Target, a bacterial DUF4258 domain-containing protein: MAVRFHPHAQERMSERGATEDEVKATVQQGEQFAAKFGRTGFRRNFALDGEWRGRHYKTKQVEAYAAQEGTDWLVITVITRFF

Starting binder, a nanobody: QVQLVESGGGLVQAGGSLRLSCAASGRTFSIKEYGWFRQAPGKEREIVGAINLKIDLIYYADSVRGRVTISRDYAQNTVYLQMNSLKPEDTAVYYCAADERDPDSEDEEPYGDLYWGQGTQVTVSS

Modelled complex:
């Protein structure tokens, strides 16, 4: 299973503070759920205990939305939440 | 509002081809993504393929990959589904769907309201 990134997802990862490793882990090990237009969503929490944009948070949640390509995934976009 | 009208369905022999059309009208400039879905009797509606206009992405379900192509006519606000090498298992009602939501919005719902067409029947004889 390979995880590929659409350029749009790479932009969002940079903007939203998600690393490639975090997104790959989210796709490989995260909670899977159905998303619009036959895409699949993946969600995983990561221990952060650190700062994001000048504020301290304990947890970073990563959501990845991907289109299936055989046994592989193309990540189209990423959403993060900090709490 | 957006209205979608599918056409081009019909009866075809296995191995044959059909081109489905989805004509969009209304506030079509607001549409970010079009999709083709199908529903066979007694089964759940499933994705066939989609075209995302904002990130320039086309993708297809594995069950049809290599046999279908999605294309668009900007002048006529029409999205096409070209289906080749048709099999009896492709028999279904085919639906066009459209989404106005930006896929990169943080507050976008995964299951938001979509615009749907009425559907067009495709029947593939063995």
């Amino acid at each position: 299973m390979a995880v590929r990134f659409h350029p749009h997802a790479q932009e969002r990862m940079s903007e939203r503070g998600a690393t490639e490793d975090e997104v790959k882990a989210t796709v490989q090990q995260g909670e899977q759920f159905a998303a619009k237009f036959g895409r699949t969503g993946f969600r995983r929490n990561f221990a952060l205990d650190g700062e994001w944009r000048g504020r301290h948070y304990k947890t970073k949640q990563v959501e990845a939305y991907a289109a299936q390509e055989g046994t592989d995934w193309l990540v189209i976009t990423v959403i993060t939440r900090f709490f | 509002q957006v209205q979608l009208v599918e056409s081009g369905g019909g009866l075809v022999q296995a191995g044959g081809s059909l081109r489905l059309s989805c004509a969009a009208s209304g506030r079509t400039f607001s549409i970010k993504e079009y999709g083709w879905f199908r529903q066979a009797p007694g089964k759940e509606r499933e994705i066939v393929g989609a075209i995302n206009l904002k990130i320039d992405l086309i993708y297809y379900a594995d069950s049809v990959r290599g046999r279908v192509t999605i294309s668009r006519d900007y002048a006529q606000n029409t999205v096409y589904l070209q289906m080749n090498s048709l099999k009896p298992e492709d028999t279904a009602v085919y639906y066009c769907a459209a989404d106005e939501r930006d896929p990169d919005s943080e507050d976008e719902e995964p299951y938001g309201d979509l615009y749907w067409g009425q559907g067009t029947q495709v029947t593939v004889s063995s």

The site spans the target's helical His8, Arg12 and Arg16, the stretch from Ala34 to Arg39, nearby strand residues such as Tyr65, Ala67, Ile76 and Thr77, and loop residues including His6. Both chains are numbered sequentially, without an antibody scheme, and every swap is in the binder. Effects come from comparing predicted complexes, so structures and outcomes alike are computed, not measured.

## Trial 1

Problem: What do Ile55Asn in CDR2 and Leu114Val in CDR3 do?

Solution: They are expected to reduce affinity sharply. Ile55 rests against target His6 and His8, and Leu114 against target Phe37. Both swaps remove nonpolar surface, a plausible cost, but the variant has no reliable pose to inspect.

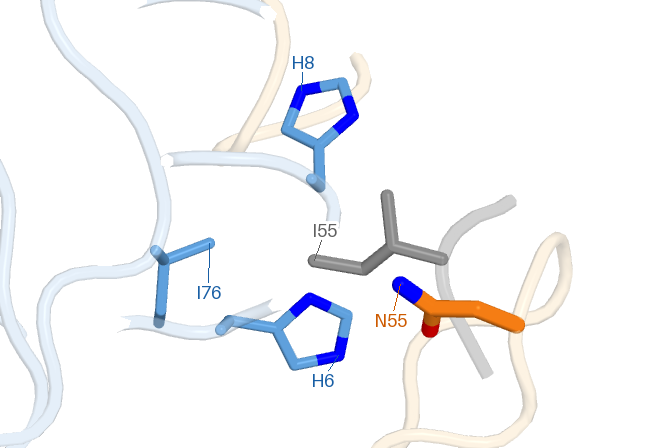
Ile55Asn near target His6, His8 and Ile76, with old side chains gray, new ones orange and target residues blue. The close-ups each come from a single predicted structure, whose polar contacts are dashed; a bond that most other predictions lack is treated as absent in the text.

## Trial 2

Problem: How do Glu106Gln, Asp107Pro and Gly112Ala in CDR3 compare with the start?

Solution: The variant outperforms it in silico and becomes the current lead. Asp107 has no stable contact, whereas Pro107 meets target Tyr65 and forms a backbone hydrogen bond with target Lys36. Gln106 only grazes the target, and Ala112 makes no lasting contact. A stiffer, less acidic loop may settle better.

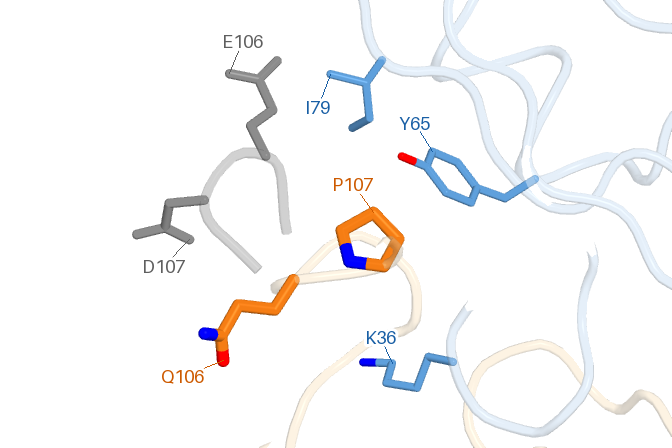
Asp107Pro and Glu106Gln near target Lys36, Tyr65 and Ile79.

## Trial 3

Problem: What follows from Ala50Leu and Ile55Phe in CDR2?

Solution: A much weaker binder is expected. Position 50 still touches target Phe37, and position 55 target His6 and His8, but binder Tyr59 loses its hydrogen bonds to target Phe37 and Arg39. Added bulk may displace the loop.

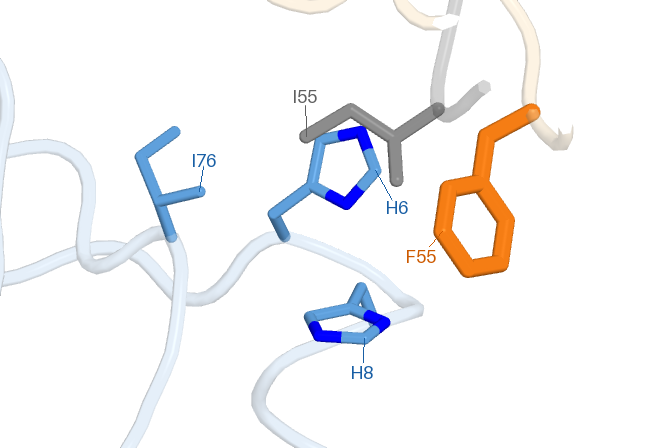
Ile55Phe near target His6, His8 and Ile76.

## Trial 4

Problem: How does Ile55Asn fare alongside Asp104Thr in CDR3?

Solution: The pair underperforms badly in silico, with no dependable pose. In the current lead, Asp104 forms salt bridges with target Arg12 and Arg16 and hydrogen bonds with target His8 and Thr77. Threonine lacks that charge, although Ile55Asn could also be responsible.

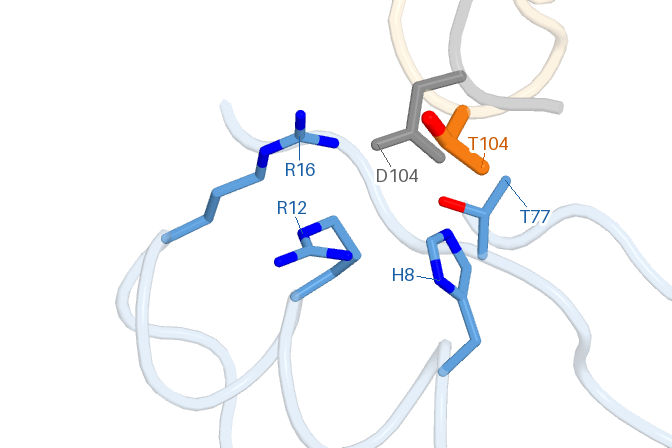
Asp104Thr near target His8, Arg12, Arg16 and Thr77.

## Trial 5

Problem: What happens with Asp99Glu and Asp104Asn in CDR3?

Solution: Affinity is expected to fall steeply. Glu99 preserves the salt bridge to target Lys36, but Asn104 holds no stable contact and the pose shifts. Asparagine resembles aspartate in shape, which suggests that charge matters here.

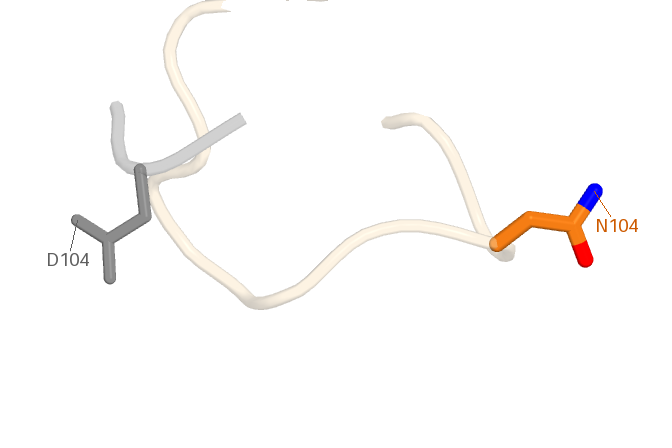
Close-up of Asp104Asn.

## Trial 6

Problem: What comes of Glu33Leu in CDR1 with Pro107Glu?

Solution: This is expected to be a far weaker binder. Leu33 still touches target Phe37 but gives up the salt bridge to target Arg39. Glu107 loses proline's contacts with target Lys36 and Tyr65. Either loss could matter.

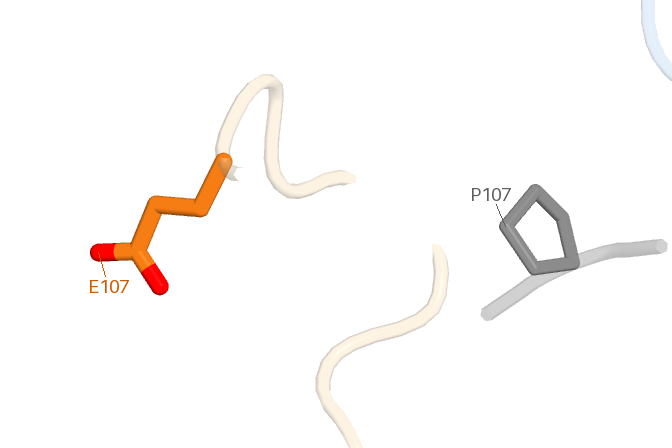
Close-up of Pro107Glu.

## Trial 7

Problem: How do Gly35Leu in CDR1 and Tyr59Trp in CDR2 perform?

Solution: They underperform in silico. Trp59 keeps contact with target Ala67 but loses tyrosine's hydrogen bonds to target Arg39 and the Phe37 backbone. Leu35 reaches target Phe37 while binder Glu33 and framework Phe37 lose it, suggesting crowding.

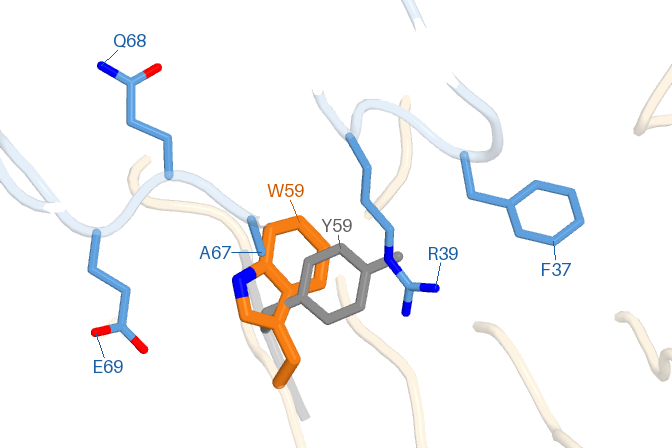
Tyr59Trp near target Phe37, Arg39 and Ala67.

## Trial 8

Problem: What is the effect of Ile55Val, Asp99Tyr and Glu109Asp?

Solution: They are expected to reduce affinity greatly, and no convincing pose emerges. Tyrosine cannot replace Asp99's salt bridge to target Lys36, and valine offers target His6 and His8 less surface. Glu109 only brushes the target in the current lead.

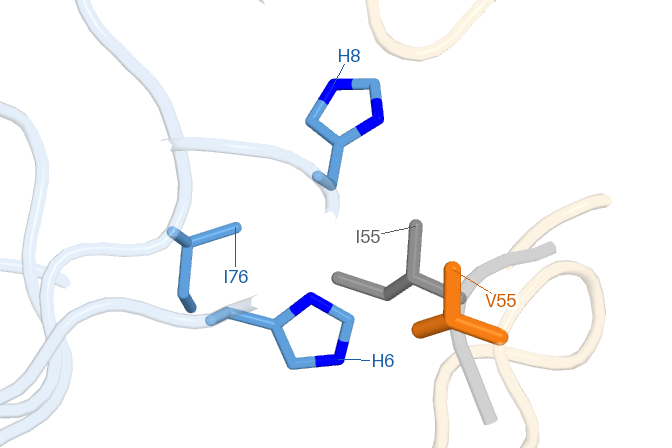
Ile55Val near target His6, His8 and Ile76.

## Trial 9

Problem: What do Arg101Asn and Asp104Arg do in CDR3?

Solution: The variant heavily underperforms in silico and lacks a trustworthy pose. Removing Arg101 might ease repulsion from target Lys36, but Arg104 would put a positive charge where aspartate pairs with target Arg12 and Arg16.

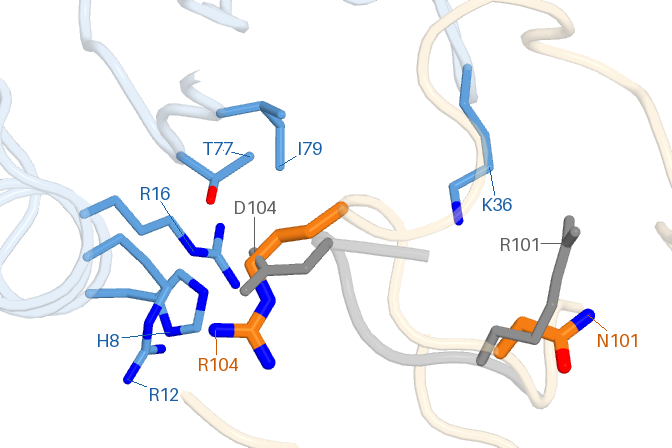
Asp104Arg and Arg101Asn near target Arg12, Arg16 and Lys36.

## Trial 10

Problem: Where do Tyr34Asn, Ile55Leu and Glu108Asp leave the design?

Solution: Predicted affinity is about unchanged, so the current lead stays. Leu55 retains the contacts with target His6 and His8 and adds target Ile76, suggesting that an aliphatic group of isoleucine's size fits. Position 34 still skims target Phe37, and position 108 still touches target Tyr65.

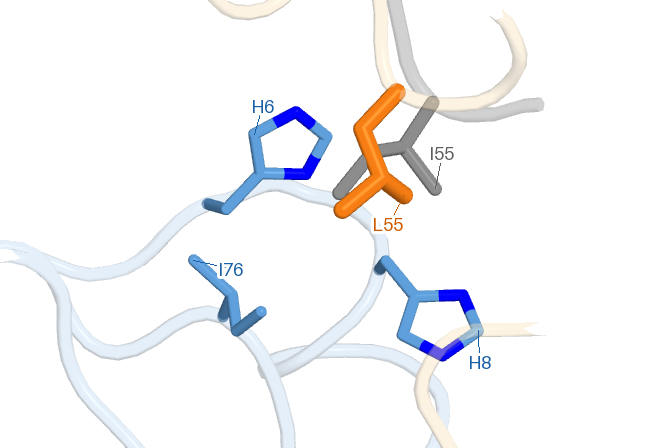
Ile55Leu near target His6, His8 and Ile76.

## Trial 11

Problem: How does CDR3 respond to Ala97Ile, Ala98Ser and Pro103Asn?

Solution: A weaker binder is expected. Ile97 gains contact with target Phe37, which position 98 still only grazes. Polar Asn103 loses proline's packing against target His8, and binder Pro107 lets go of target Lys36 and Tyr65, perhaps outweighing that gain.

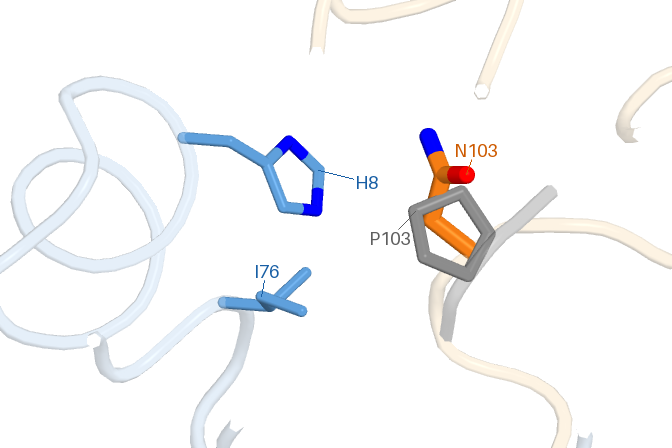
Pro103Asn near target His8 and Ile76.

## Trial 12

Problem: What results from Gly35Asn, Arg101Pro and Pro110Gly?

Solution: The trio is expected to reduce affinity severely, and its pose is unresolved. In the current lead, Pro110 lies against target Ala34, Arg101 sits near target Lys36, and Gly35 skims target Phe37. Changing glycines and prolines alters backbone freedom and may reshape the loops.

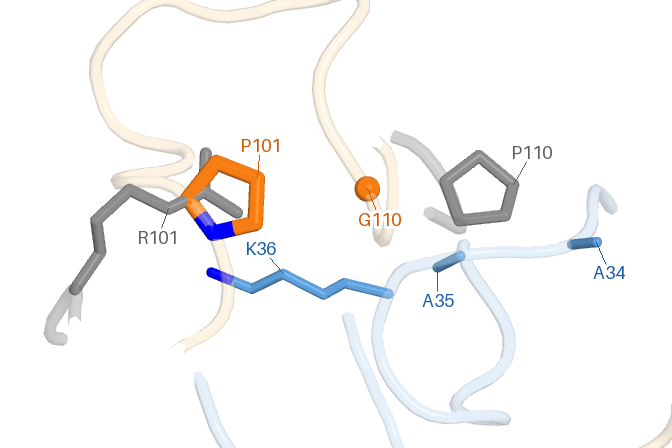
Pro110Gly and Arg101Pro near target Ala34, Ala35 and Lys36.

## Trial 13

Problem: How do Glu33Leu and Gly35Ile in CDR1 fare?

Solution: They underperform by a wide margin in silico, without a credible pose. Leucine cannot form Glu33's salt bridge to target Arg39, and isoleucine may crowd target Phe37 where glycine leaves room.

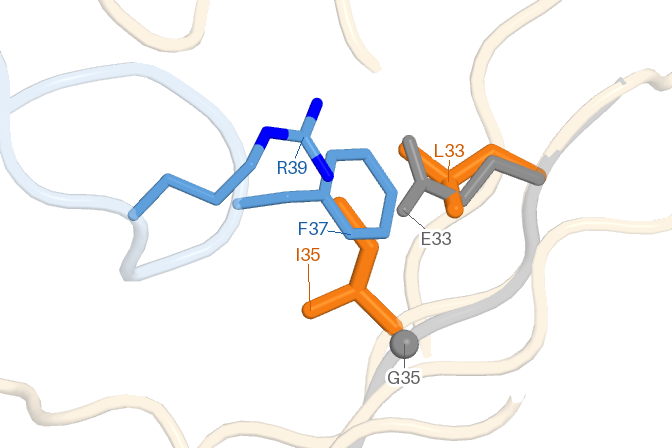
Glu33Leu and Gly35Ile near target Phe37 and Arg39.

## Trial 14

Problem: What do Pro103Val and Ser105Asp bring to CDR3?

Solution: They are expected to enhance affinity, and this variant becomes the current lead. Val103 keeps the packing against target His8. Asp105 keeps the backbone hydrogen bond to target Lys36, and its charge may suit this basic region. Binder Gln106 and Pro110 gain contacts while Pro107 loses its backbone bond, so the contacts give no single cause.

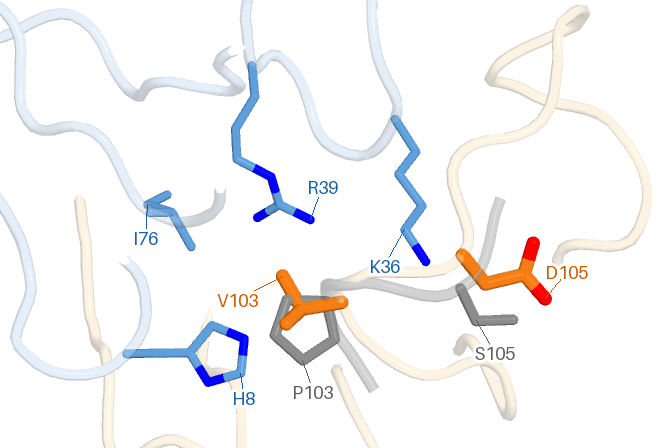
Pro103Val and Ser105Asp near target His8, Lys36, Arg39 and Ile76.

## Trial 15

Problem: What changes with Glu100Thr and Glu108Val?

Solution: The variant performs about equally in silico and is not kept. Neither position holds a stable target contact before or after, which may be why these two charges seem dispensable.

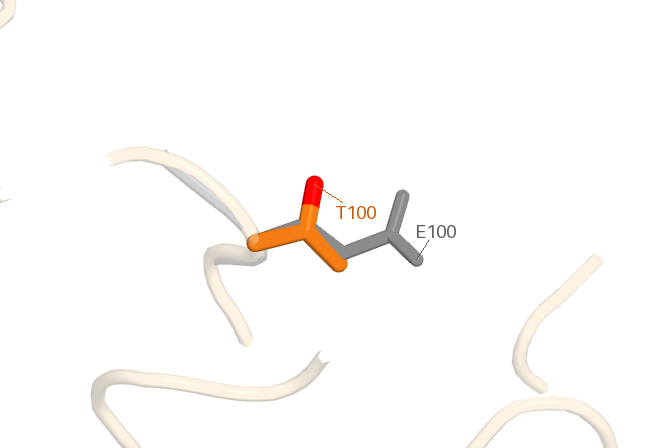
Close-up of Glu100Thr.

## Trial 16

Problem: How do Ala98Leu and Val103Asn affect the design?

Solution: A much weaker binder is expected. Leu98, like alanine, hardly reaches target Phe37. Asn103 trades packing against target His8 for glancing contacts. Together with trial 11, this suggests a nonpolar preference at 103, though neither trial isolates it.

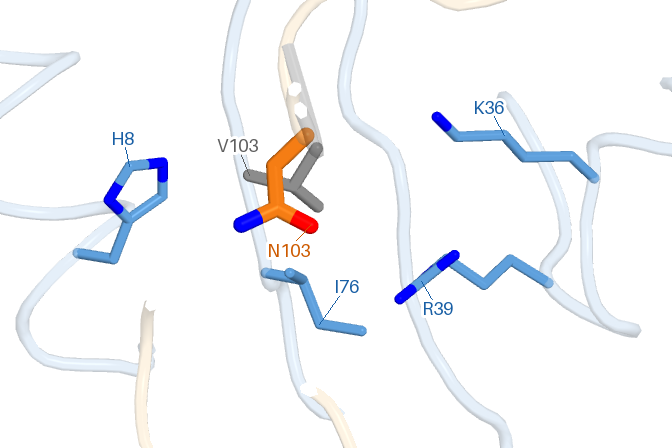
Val103Asn near target His8, Lys36, Arg39 and Ile76.

## Trial 17

Problem: What is the outcome of Gly35Asn, Leu57Phe and Asp104Glu?

Solution: They are expected to reduce affinity. Glu104 keeps both arginine salt bridges but loses the hydrogen bond to target His8. Phe57 touches more of the target than leucine does, and Asn35 meets target Phe37 while binder Glu33 loses it. Extra contacts need not mean a better fit.

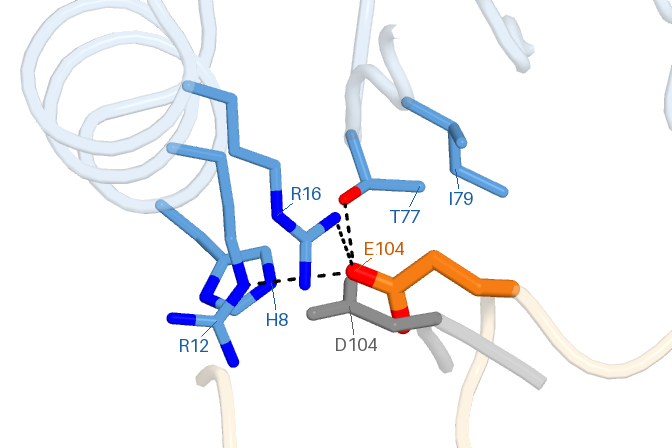
Asp104Glu near target His8, Arg12, Arg16 and Thr77.

## Trial 18

Problem: How do Leu57Met and Tyr59Asp in CDR2 perform?

Solution: The pair outperforms the current lead in silico and replaces it. Asp59 exchanges tyrosine's hydrogen bonds for a salt bridge to target Arg39, still touching target Ala67. Flexible Met57 adds target Leu74 to its contacts with target His6 and Ile76. Both may contribute.

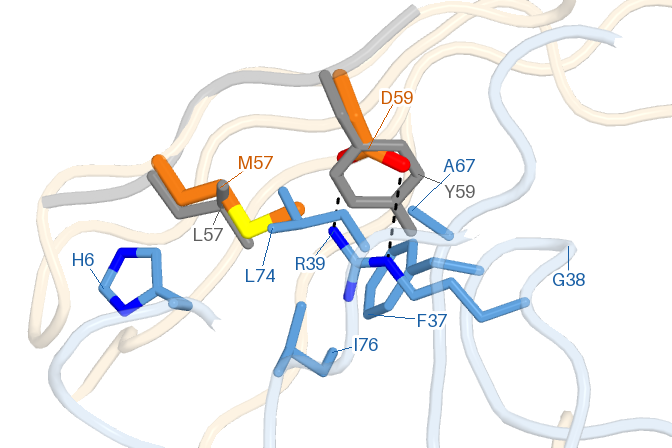
Tyr59Asp and Leu57Met near target His6, Arg39, Ala67, Leu74 and Ile76.

## Trial 19

Problem: What follows from Asp59Glu and Pro107His?

Solution: Affinity is expected to drop sharply. Glu59 retains the salt bridge to target Arg39, but His107 only brushes target Lys36, against which proline packs. Binder Tyr111 also loses its hydrogen bond to target Gly38, hinting at a disturbed CDR3.

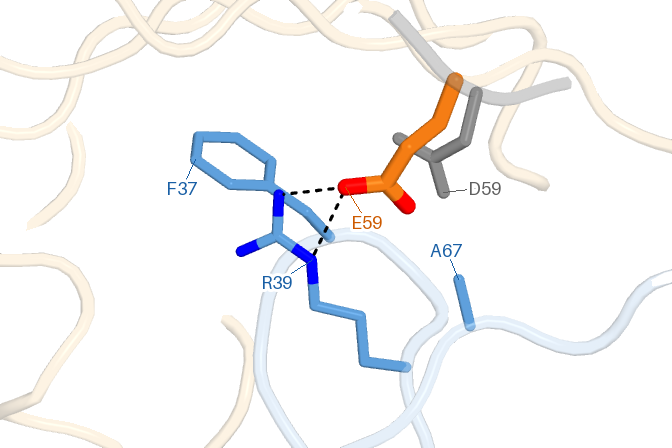
Asp59Glu near target Phe37, Arg39 and Ala67.

## What this target wants

The best design comes from trial 18 and is expected to be a far stronger binder than the start. It carries Leu57Met, Tyr59Asp, Pro103Val, Ser105Asp, Glu106Gln, Asp107Pro and Gly112Ala.

Final sequence: QVQLVESGGGLVQAGGSLRLSCAASGRTFSIKEYGWFRQAPGKEREIVGAINLKIDMIDYADSVRGRVTISRDYAQNTVYLQMNSLKPEDTAVYYCAADERDVDDQPEEPYADLYWGQGTQVTVSS

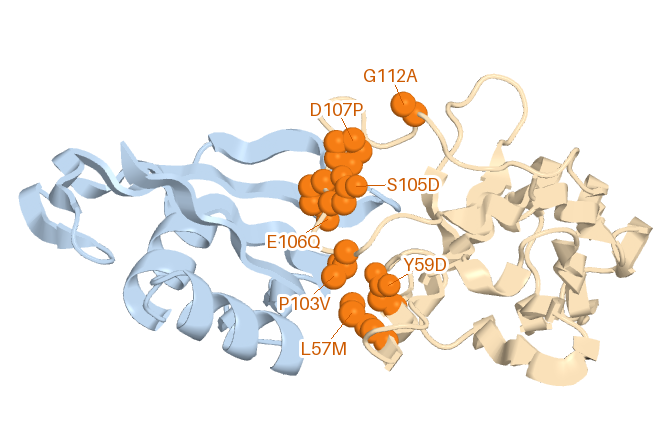
The final complex, with the target pale blue, the binder pale orange and side chains changed from the start as orange spheres.

The predictions favor acidic side chains facing the target's basic ones: Asp104 at Arg12 and Arg16, Glu33 and Asp59 at Arg39, and Asp99 at Lys36. They also favor nonpolar packing, with binder Phe37, Ile47, Ala50 and Leu114 around target Phe37, isoleucine or leucine at 55 and valine at 103 against target His8, and methionine at 57 against target Leu74 and Ile76. Binder Pro107 and Pro110 hold CDR3 against target Lys36.

Since swaps come in groups, individual preferences remain inferences. The predictions argue against removing those paired charges, enlarging Gly35, changing the size of residue 55, putting asparagine at 55 or 103, and replacing Pro107.